A surface that mixes oily and charged side chains poses a chemical problem: a binder must shield the oily ones from water without leaving buried charges unpartnered. Here that surface belongs to an ester cyclase from Pseudonocardiaceae, and the binder is a nanobody. All structures and outcomes below are computed with a structural model, and none has been checked by experiment.

Target sequence: MTSVDISAEKERYTNHVAEFRRRVFVPGSLDDVREFVHDDVVDHFAPDDDPGGVAGFAKRFSSAKAALKAHEIEVVASSYDGDVLFQAILLKFEHTGEFMGMKATGKRFAIGGMDAFRFRDGKIAEHWGVYDVSKIPDLLVGTGESPGGWSTMWPKPE

Starting nanobody: EVQLVESGGGLVQPGGSLRLSCAASGGIRSNNSIGWFRQAPGKEREFVAAIFWSDGIPAYADSVKGRFTISADNSKNTAYLQMNSLKPEDTAVYYCAKMDFYNYADWGQGTLVTVSS

The two are predicted to dock like this:
Amino acid sequence: MTSVDISAEKERYTNHVAEFRRRVFVPGSLDDVREFVHDDVVDHFAPDDDPGGVAGFAKRFSSAKAALKAHEIEVVASSYDGDVLFQAILLKFEHTGEFMGMKATGKRFAIGGMDAFRFRDGKIAEHWGVYDVSKIPDLLVGTGESPGGWSTMWPKPE
Amino acid sequence: EVQLVESGGGLVQPGGSLRLSCAASGGIRSNNSIGWFRQAPGKEREFVAAIFWSDGIPAYADSVKGRFTISADNSKNTAYLQMNSLKPEDTAVYYCAKMDFYNYADWGQGTLVTVSS
């Protein structure tokens, strides 16, 4: 591994994640998940009762897509340490179905977050996520004002 | 599967207070939210308040900000809704729900709150 070009490896993993997001989330298809993740992928953001692996991954995103239309996942910053790609992101959604008990509002909003992906043999083997999900109820049914934060109405009101 | 049990509803005078409890028998995960919702007769269910389990950050509907406080007791897997300065328009069946970012939700059976003189 000492002779491997770390810049080239980071670029490959960055492109893999970008294509994964494009093909699976925005506006992609869940059928393509196995192309990007290992069957035994571990997702640390998953609930304890999740079936695990790629099947659990696909089930969770199918449920979320029923309520939220993803318009864009903006990468704000990216870093690489060994076989782990870290990204600060902004997830841009539209509230199109019942989500967290709230009927569709049609509102567009963005929440900030961090993704980390461990790679094995060119595919995602492990995922960590932390997302600003606590802001969502306020964005959808509150005033929608969020000065100074990443999570906000999108596009930002004038 | 988690079972959610609400308690603490009742009849109260305008300006009074009630404390609702939502106990989760199957536990609450760090990436879960506990939310309170209400439904008045002839109206659609509306969001009241939520608390994110891992960090305790609350969110409130504008109609209840400053009057209601949501809190959590992690050791008891219980969320609380302290309702102060109650008004007749707060009259509703109050439901708790355990929710996540992936749109999983488990709902309680509801507890009636009546605010009337």

Residues are numbered sequentially along each chain, without an antibody numbering scheme. Each candidate makes replacements in the current lead, initially the starting nanobody, and is compared with it.

## Candidate 1

Problem: Binder Arg29 forms a salt bridge with target Asp48, Tyr102 lies against target Phe45, Arg60 and Phe61, and Tyr104 touches target Lys59. What does R29V/Y102Q/Y104L do?

Solution: Predicted affinity decreases sharply, and the model cannot place the binder reliably. A charge and two aromatic rings disappear together, so no single replacement can be blamed.

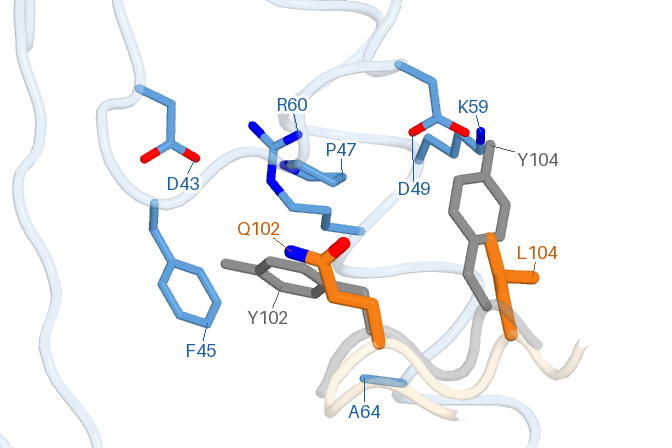
Y102Q/Y104L near target Phe45, Lys59 and Arg60, with old side chains in gray, new ones in orange and target residues in blue. In every panel, a dashed line is a polar contact in that particular model; the text goes by what most predictions agree on, which may be fewer bonds.

## Candidate 2

Problem: Met99, in the binder's CDR3 loop, rests against target Met100. How does M99I fare?

Solution: The calculation disfavors it. Isoleucine still touches Met100, but binder Phe101 loses contact with target Tyr131. The stiffer, branched side chain may nudge the loop in this setting.

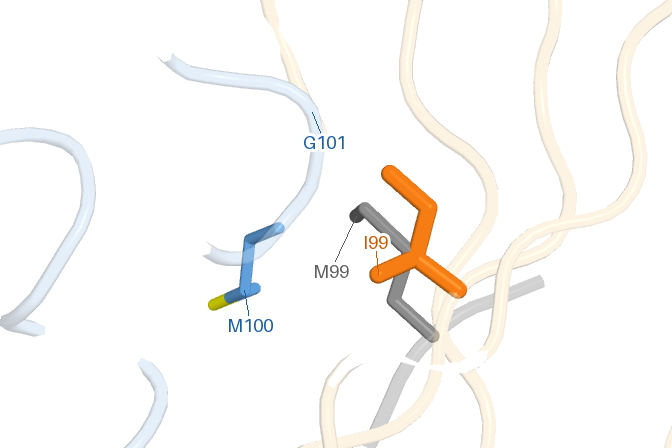
M99I beside target Met100 and Gly101.

## Candidate 3

Problem: Binder Tyr102 meets target Phe45, Arg60 and Phe61, and its backbone hydrogen-bonds to target Ser63. What follows from Y102K alone?

Solution: Predicted affinity is far lower, with no dependable binding pose. Lysine would bring a positive charge near target Lys59 and Arg60, making repulsion a plausible cause.

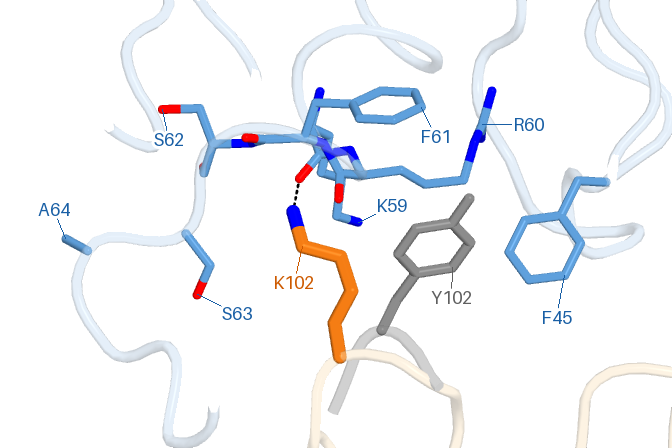
Y102K near target Phe45, Lys59, Arg60 and Ser63.

## Candidate 4

Problem: Ser33, in the binder's CDR1, only grazes target Met100. What is the effect of S33Y?

Solution: It is predicted to stabilize the complex greatly, and this candidate becomes the current lead. Tyrosine contacts target Met100, Val133, Ser134 and Pro137 and hydrogen-bonds to the Val133 backbone. It probably fills a largely nonpolar gap that serine leaves open. Nearby, binder Ala50 also gains contact with Pro137.

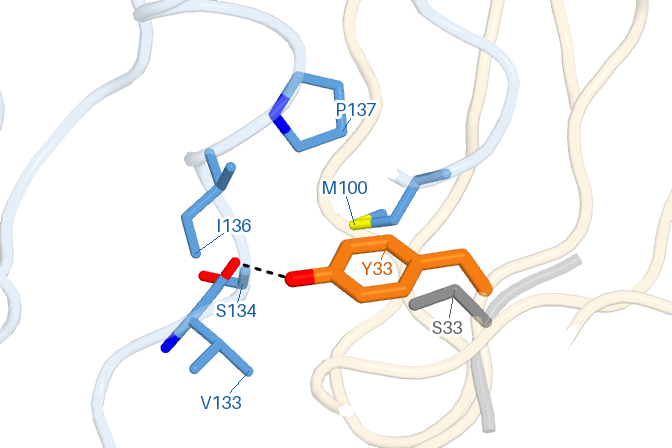
S33Y among target Met100, Val133, Ser134 and Pro137.

## Candidate 5

Problem: With Tyr33 in place, binder Met99 still touches target Met100. What does M99I do in this background?

Solution: Predicted affinity is about the same, so methionine stays. Isoleucine keeps the Met100 contact, but the binder shifts: its Phe101 reaches target Pro47 and Arg60, while its Tyr33 leaves target Val133 and Ser134. Gains and losses may cancel, suggesting that a replacement's cost depends on its surroundings.

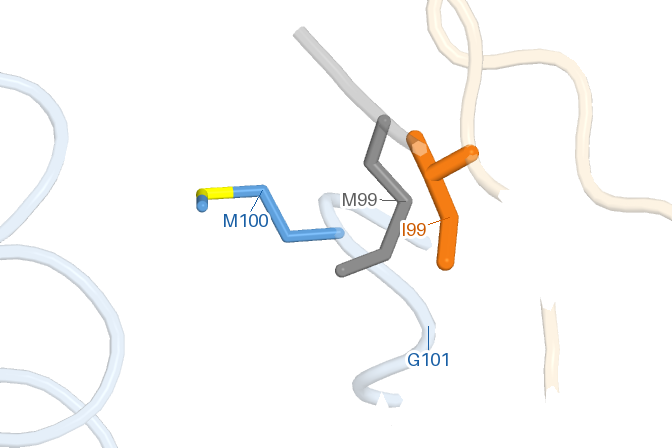
M99I next to target Met100 and Gly101.

## Candidate 6

Problem: Binder Tyr33 sits between target Met100 and Pro137, Ala59 touches target Pro137 and Asp138, and Asn103 hydrogen-bonds to the backbone of target Glu98 and Met100. How does Y33D/A59D/N103Y compare?

Solution: It is strongly disfavored by the calculation, which settles on no reliable pose. Charge in a nonpolar gap, an acid beside Asp138 and the loss of asparagine's hydrogen bonds could each contribute.

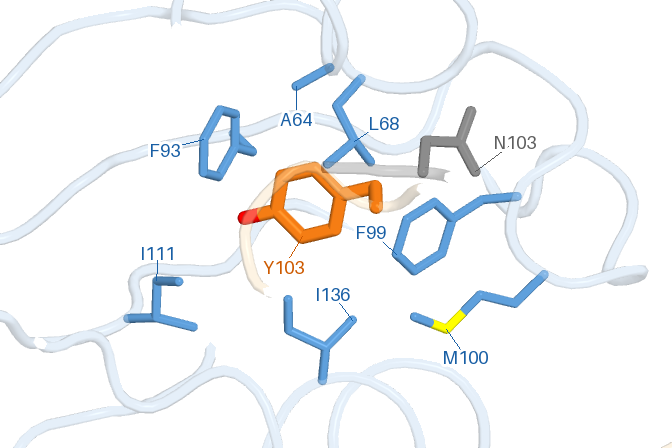
N103Y near target Phe93, Phe99 and Met100.

## Candidate 7

Problem: In the current lead, binder Tyr102 leans on target Phe45 and Arg60. What happens with Y102L?

Solution: Predicted affinity decreases. Leucine keeps both neighbors and its backbone hydrogen-bonds to target Ser63, though binder Lys65 loses a salt bridge with target Glu145. A purely aliphatic side chain may be a poorer partner for arginine than a ring that can attract its charge.

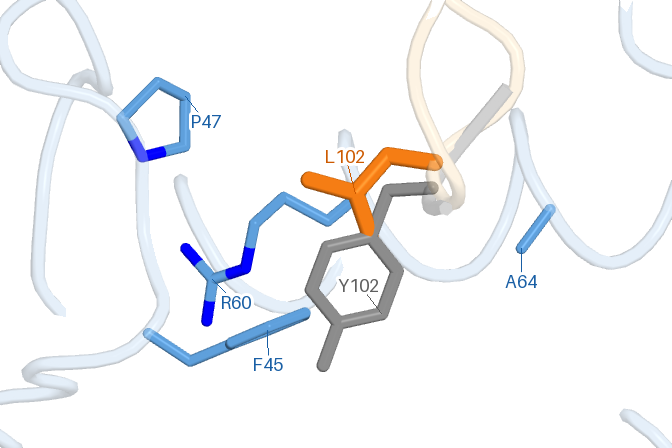
Y102L beside target Phe45 and Arg60.

## Candidate 8

Problem: What does Y102I do at the same binder position, where tyrosine contacts target Phe45 and Arg60?

Solution: Isoleucine is predicted to destabilize the complex. Both contacts persist, but binder Arg29 loses its salt bridge with target Asp48, and binder Phe101 trades target Phe99 for Tyr131. As with leucine, hydrocarbon alone seems to offer Arg60 too little.

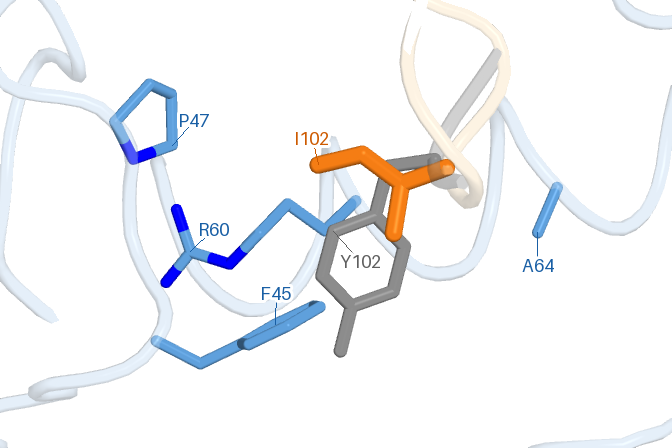
Y102I with target Phe45, Pro47 and Arg60.

## Candidate 9

Problem: Binder Phe101 sits in a pocket lined by target Phe45, Phe93, Phe99, Ile111, Val133 and Ile136. How does the pocket respond to F101H?

Solution: Predicted affinity is lower. Histidine touches only Phe45 and Val133. Its polar ring is probably costly to strip of water and bury in such oily surroundings.

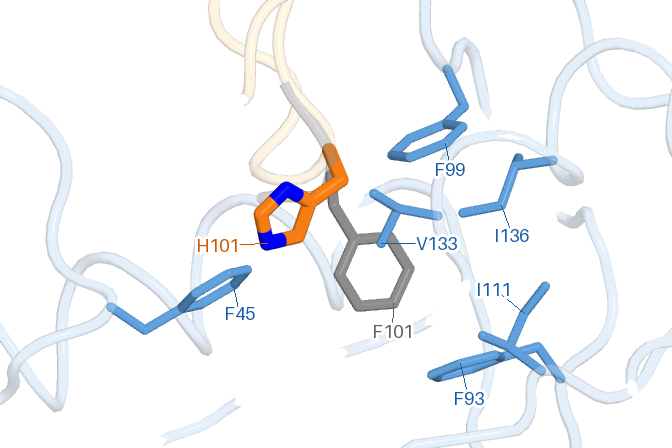
F101H amid target Phe45, Phe93, Phe99, Ile111, Val133 and Ile136.

## Candidate 10

Problem: Binder Tyr33 contacts target Met100, Val133, Ser134 and Pro137, with a hydrogen bond to the Val133 backbone. What comes of Y33A?

Solution: A large decrease in predicted affinity follows. Alanine scarcely reaches Met100. Binder Phe52 picks up contacts with Met100 and Pro137, but these apparently cannot make up for the missing bulk.

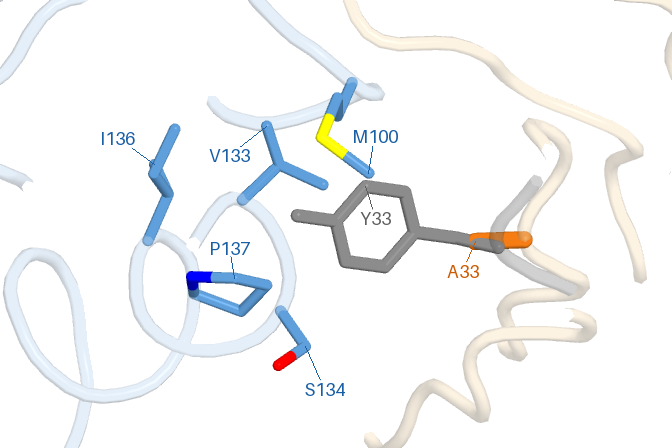
Y33A facing target Met100, Val133 and Pro137.

## Candidate 11

Problem: Binder Tyr33 spans target Met100, Val133 and Pro137, Ile57 in CDR2 touches target Ser134, and Ala105 in CDR3 has no lasting contact. What does Y33L/I57Y/A105M bring?

Solution: Predicted affinity increases, and all three replacements enter the current lead. Leu33 keeps only the Pro137 contact. Tyr57 lies along target Ser134 and Lys135 and hydrogen-bonds to target Asp138, while binder Met105 reaches target Met100. The new contacts may outweigh those lost at position 33, but the credit cannot be divided.

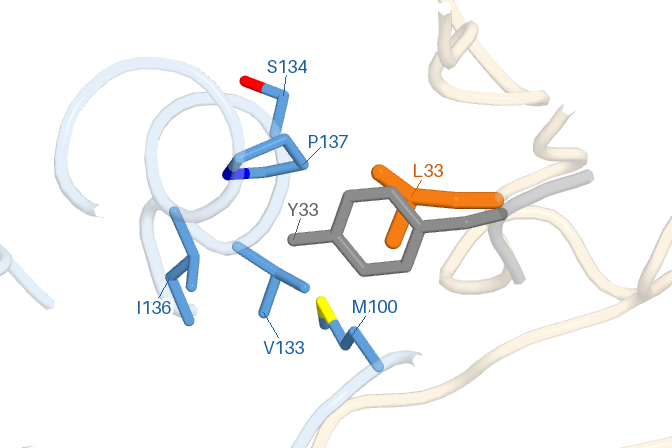
Y33L near target Met100, Val133 and Pro137.

## Candidate 12

Problem: Binder Phe52, in CDR2, rests on target Val133 and Ser134. What is the result of F52Y?

Solution: Predicted affinity is essentially unchanged, and phenylalanine is retained. Tyrosine makes the same contacts, and its hydroxyl appears to find no partner on the target.

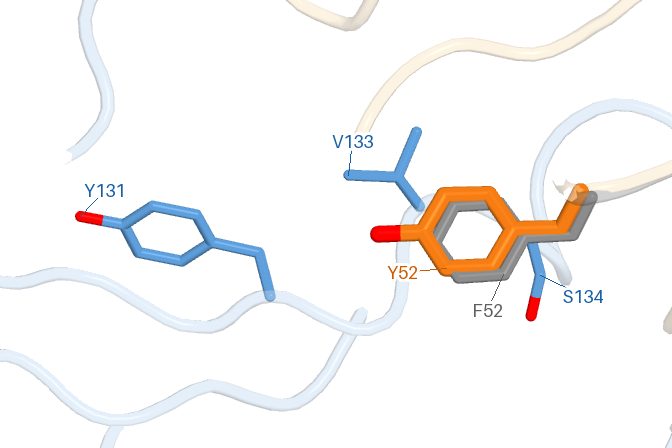
F52Y beside target Tyr131, Val133 and Ser134.

## Candidate 13

Problem: Binder Tyr104 now touches target Pro47 and Ser63. How does Y104R fare?

Solution: The calculation has no clear preference, so tyrosine stays. Arginine keeps Pro47 and forms a salt bridge with target Asp49, but the backbone hydrogen bond from binder Tyr102 to Ser63 disappears. That loss may offset the bridge, and charge pairs exposed to water often contribute little.

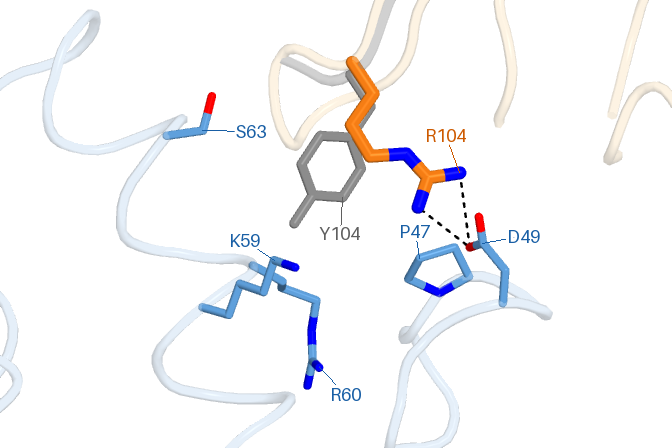
Y104R near target Pro47, Asp49 and Ser63.

## Candidate 14

Problem: Binder Phe101 contacts target Phe45, Phe93, Ile111, Tyr131, Val133 and Ile136. What does F101L do?

Solution: Predicted affinity holds about level, and the current lead keeps phenylalanine. Leucine touches only Phe45, Tyr131 and Val133. Histidine also lost contacts here and fared worse, albeit in an earlier lead, so nonpolar character may matter more than a ring or a complete fit.

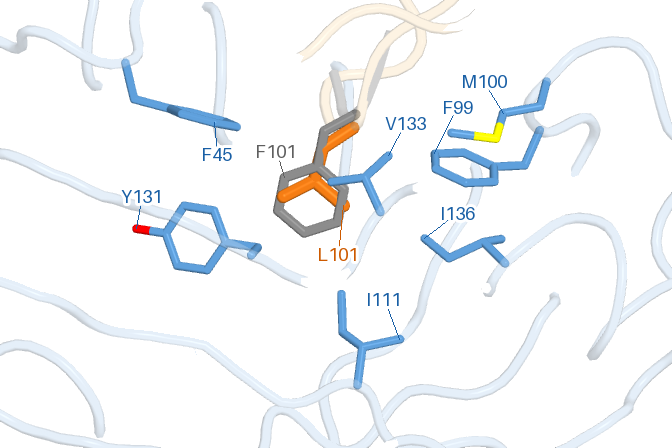
F101L among target Phe45, Ile111, Tyr131 and Val133.

## Candidate 15

Problem: Binder Met105 lies against target Met100. What follows from M105Y?

Solution: It is predicted to destabilize the complex. Tyrosine touches target Met100 and Gly101 and hydrogen-bonds to the backbone of both, while binder Tyr104 loses target Pro47. The contacts alone do not explain the decrease.

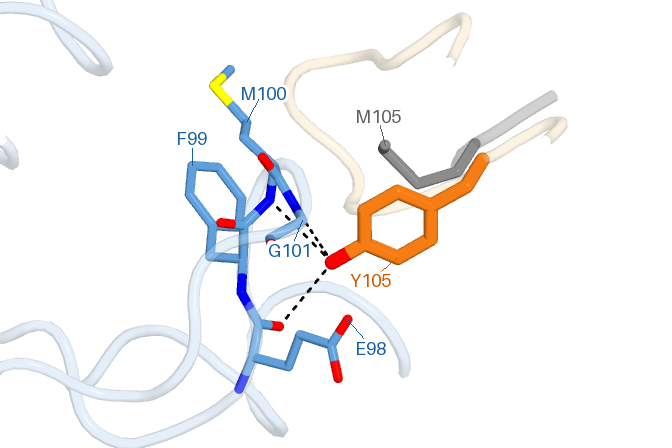
M105Y beside target Met100 and Gly101.

## Candidate 16

Problem: Binder Tyr102 contacts target Phe45, Pro47 and Arg60, and its backbone hydrogen-bonds to target Ser63. What is the effect of Y102D?

Solution: Predicted affinity is higher, making this candidate the current lead. Aspartate gives up Phe45 and Pro47 but keeps Arg60 and the Ser63 bond. Binder Tyr104 now meets Arg60 too, and binder Arg29 exchanges its salt bridge with target Asp48 for a hydrogen bond to the Phe45 backbone. Attraction to the positively charged helix is a likely reason, consistent with the lysine result, although no salt bridge to Arg60 is modelled.

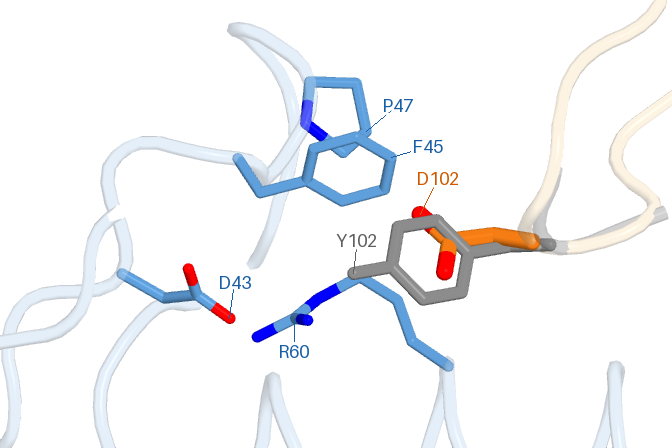
Y102D near target Phe45, Pro47 and Arg60.

## Candidate 17

Problem: Binder Tyr57 hydrogen-bonds to target Asp138, Asp102 touches target Arg60, and Tyr104 contacts target Arg60 and Ser63. How does Y57T/D102Y/Y104K compare?

Solution: The calculation disfavors the combination, and the current lead stands. Thr57 retains only target Ser134, Tyr102 lies against target Phe45, Arg60 and Phe61, and Lys104 forms a salt bridge with target Asp49. Losing the Asp138 bond and the negative charge near Arg60 may both matter, but their effects are not separated here.

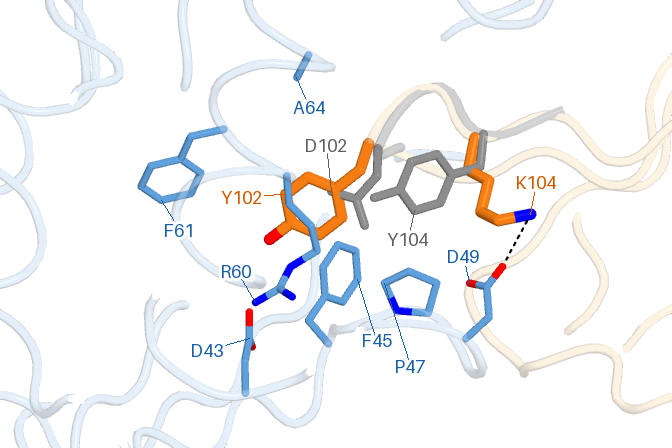
D102Y/Y104K near target Phe45, Asp49, Arg60 and Phe61.

## What the target wants

The best design is candidate 16, which differs from the start by S33L/I57Y/Y102D/A105M. Its predicted affinity is far higher than the starting nanobody's, and its interface is modelled with confidence.

Final nanobody: EVQLVESGGGLVQPGGSLRLSCAASGGIRSNNLIGWFRQAPGKEREFVAAIFWSDGYPAYADSVKGRFTISADNSKNTAYLQMNSLKPEDTAVYYCAKMDFDNYMDWGQGTLVTVSS

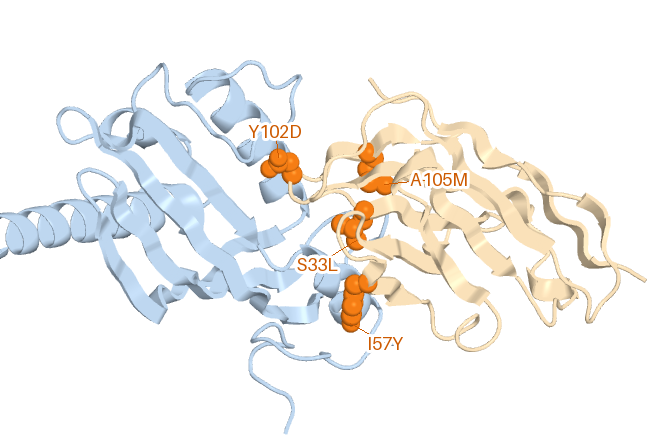
The whole final complex, with the target in pale blue, the binder in pale orange and side chains that differ from the start as orange spheres.

The predictions favor a nonpolar anchor at binder position 101, either phenylalanine or leucine, in the pocket around target Phe45 and Val133. Position 33 needs hydrophobic bulk toward target Met100 and Pro137, supplied by tyrosine or, alongside Tyr57 and Met105, by leucine. At position 102, facing target Arg60, aspartate is preferred to tyrosine.

Binder Tyr57 reaches target Asp138, and binder Met99 and Met105 cover target Met100, though Tyr57 and Met105 are only introduced as part of a group. Binder Asn103 holds the backbone of the same target loop, while framework Phe37, Glu44 and Phe47 meet target Gly101, Lys103 and Pro137, respectively. Their individual contributions remain untested.

The predictions argue against histidine at 101, very small side chains at 33, lysine or branched hydrocarbons at 102, and tyrosine at 105. An extra hydroxyl at 52 or a salt bridge from 104 brings no predicted gain. Matching the local polarity and charge appears to count for more than simply adding contacts.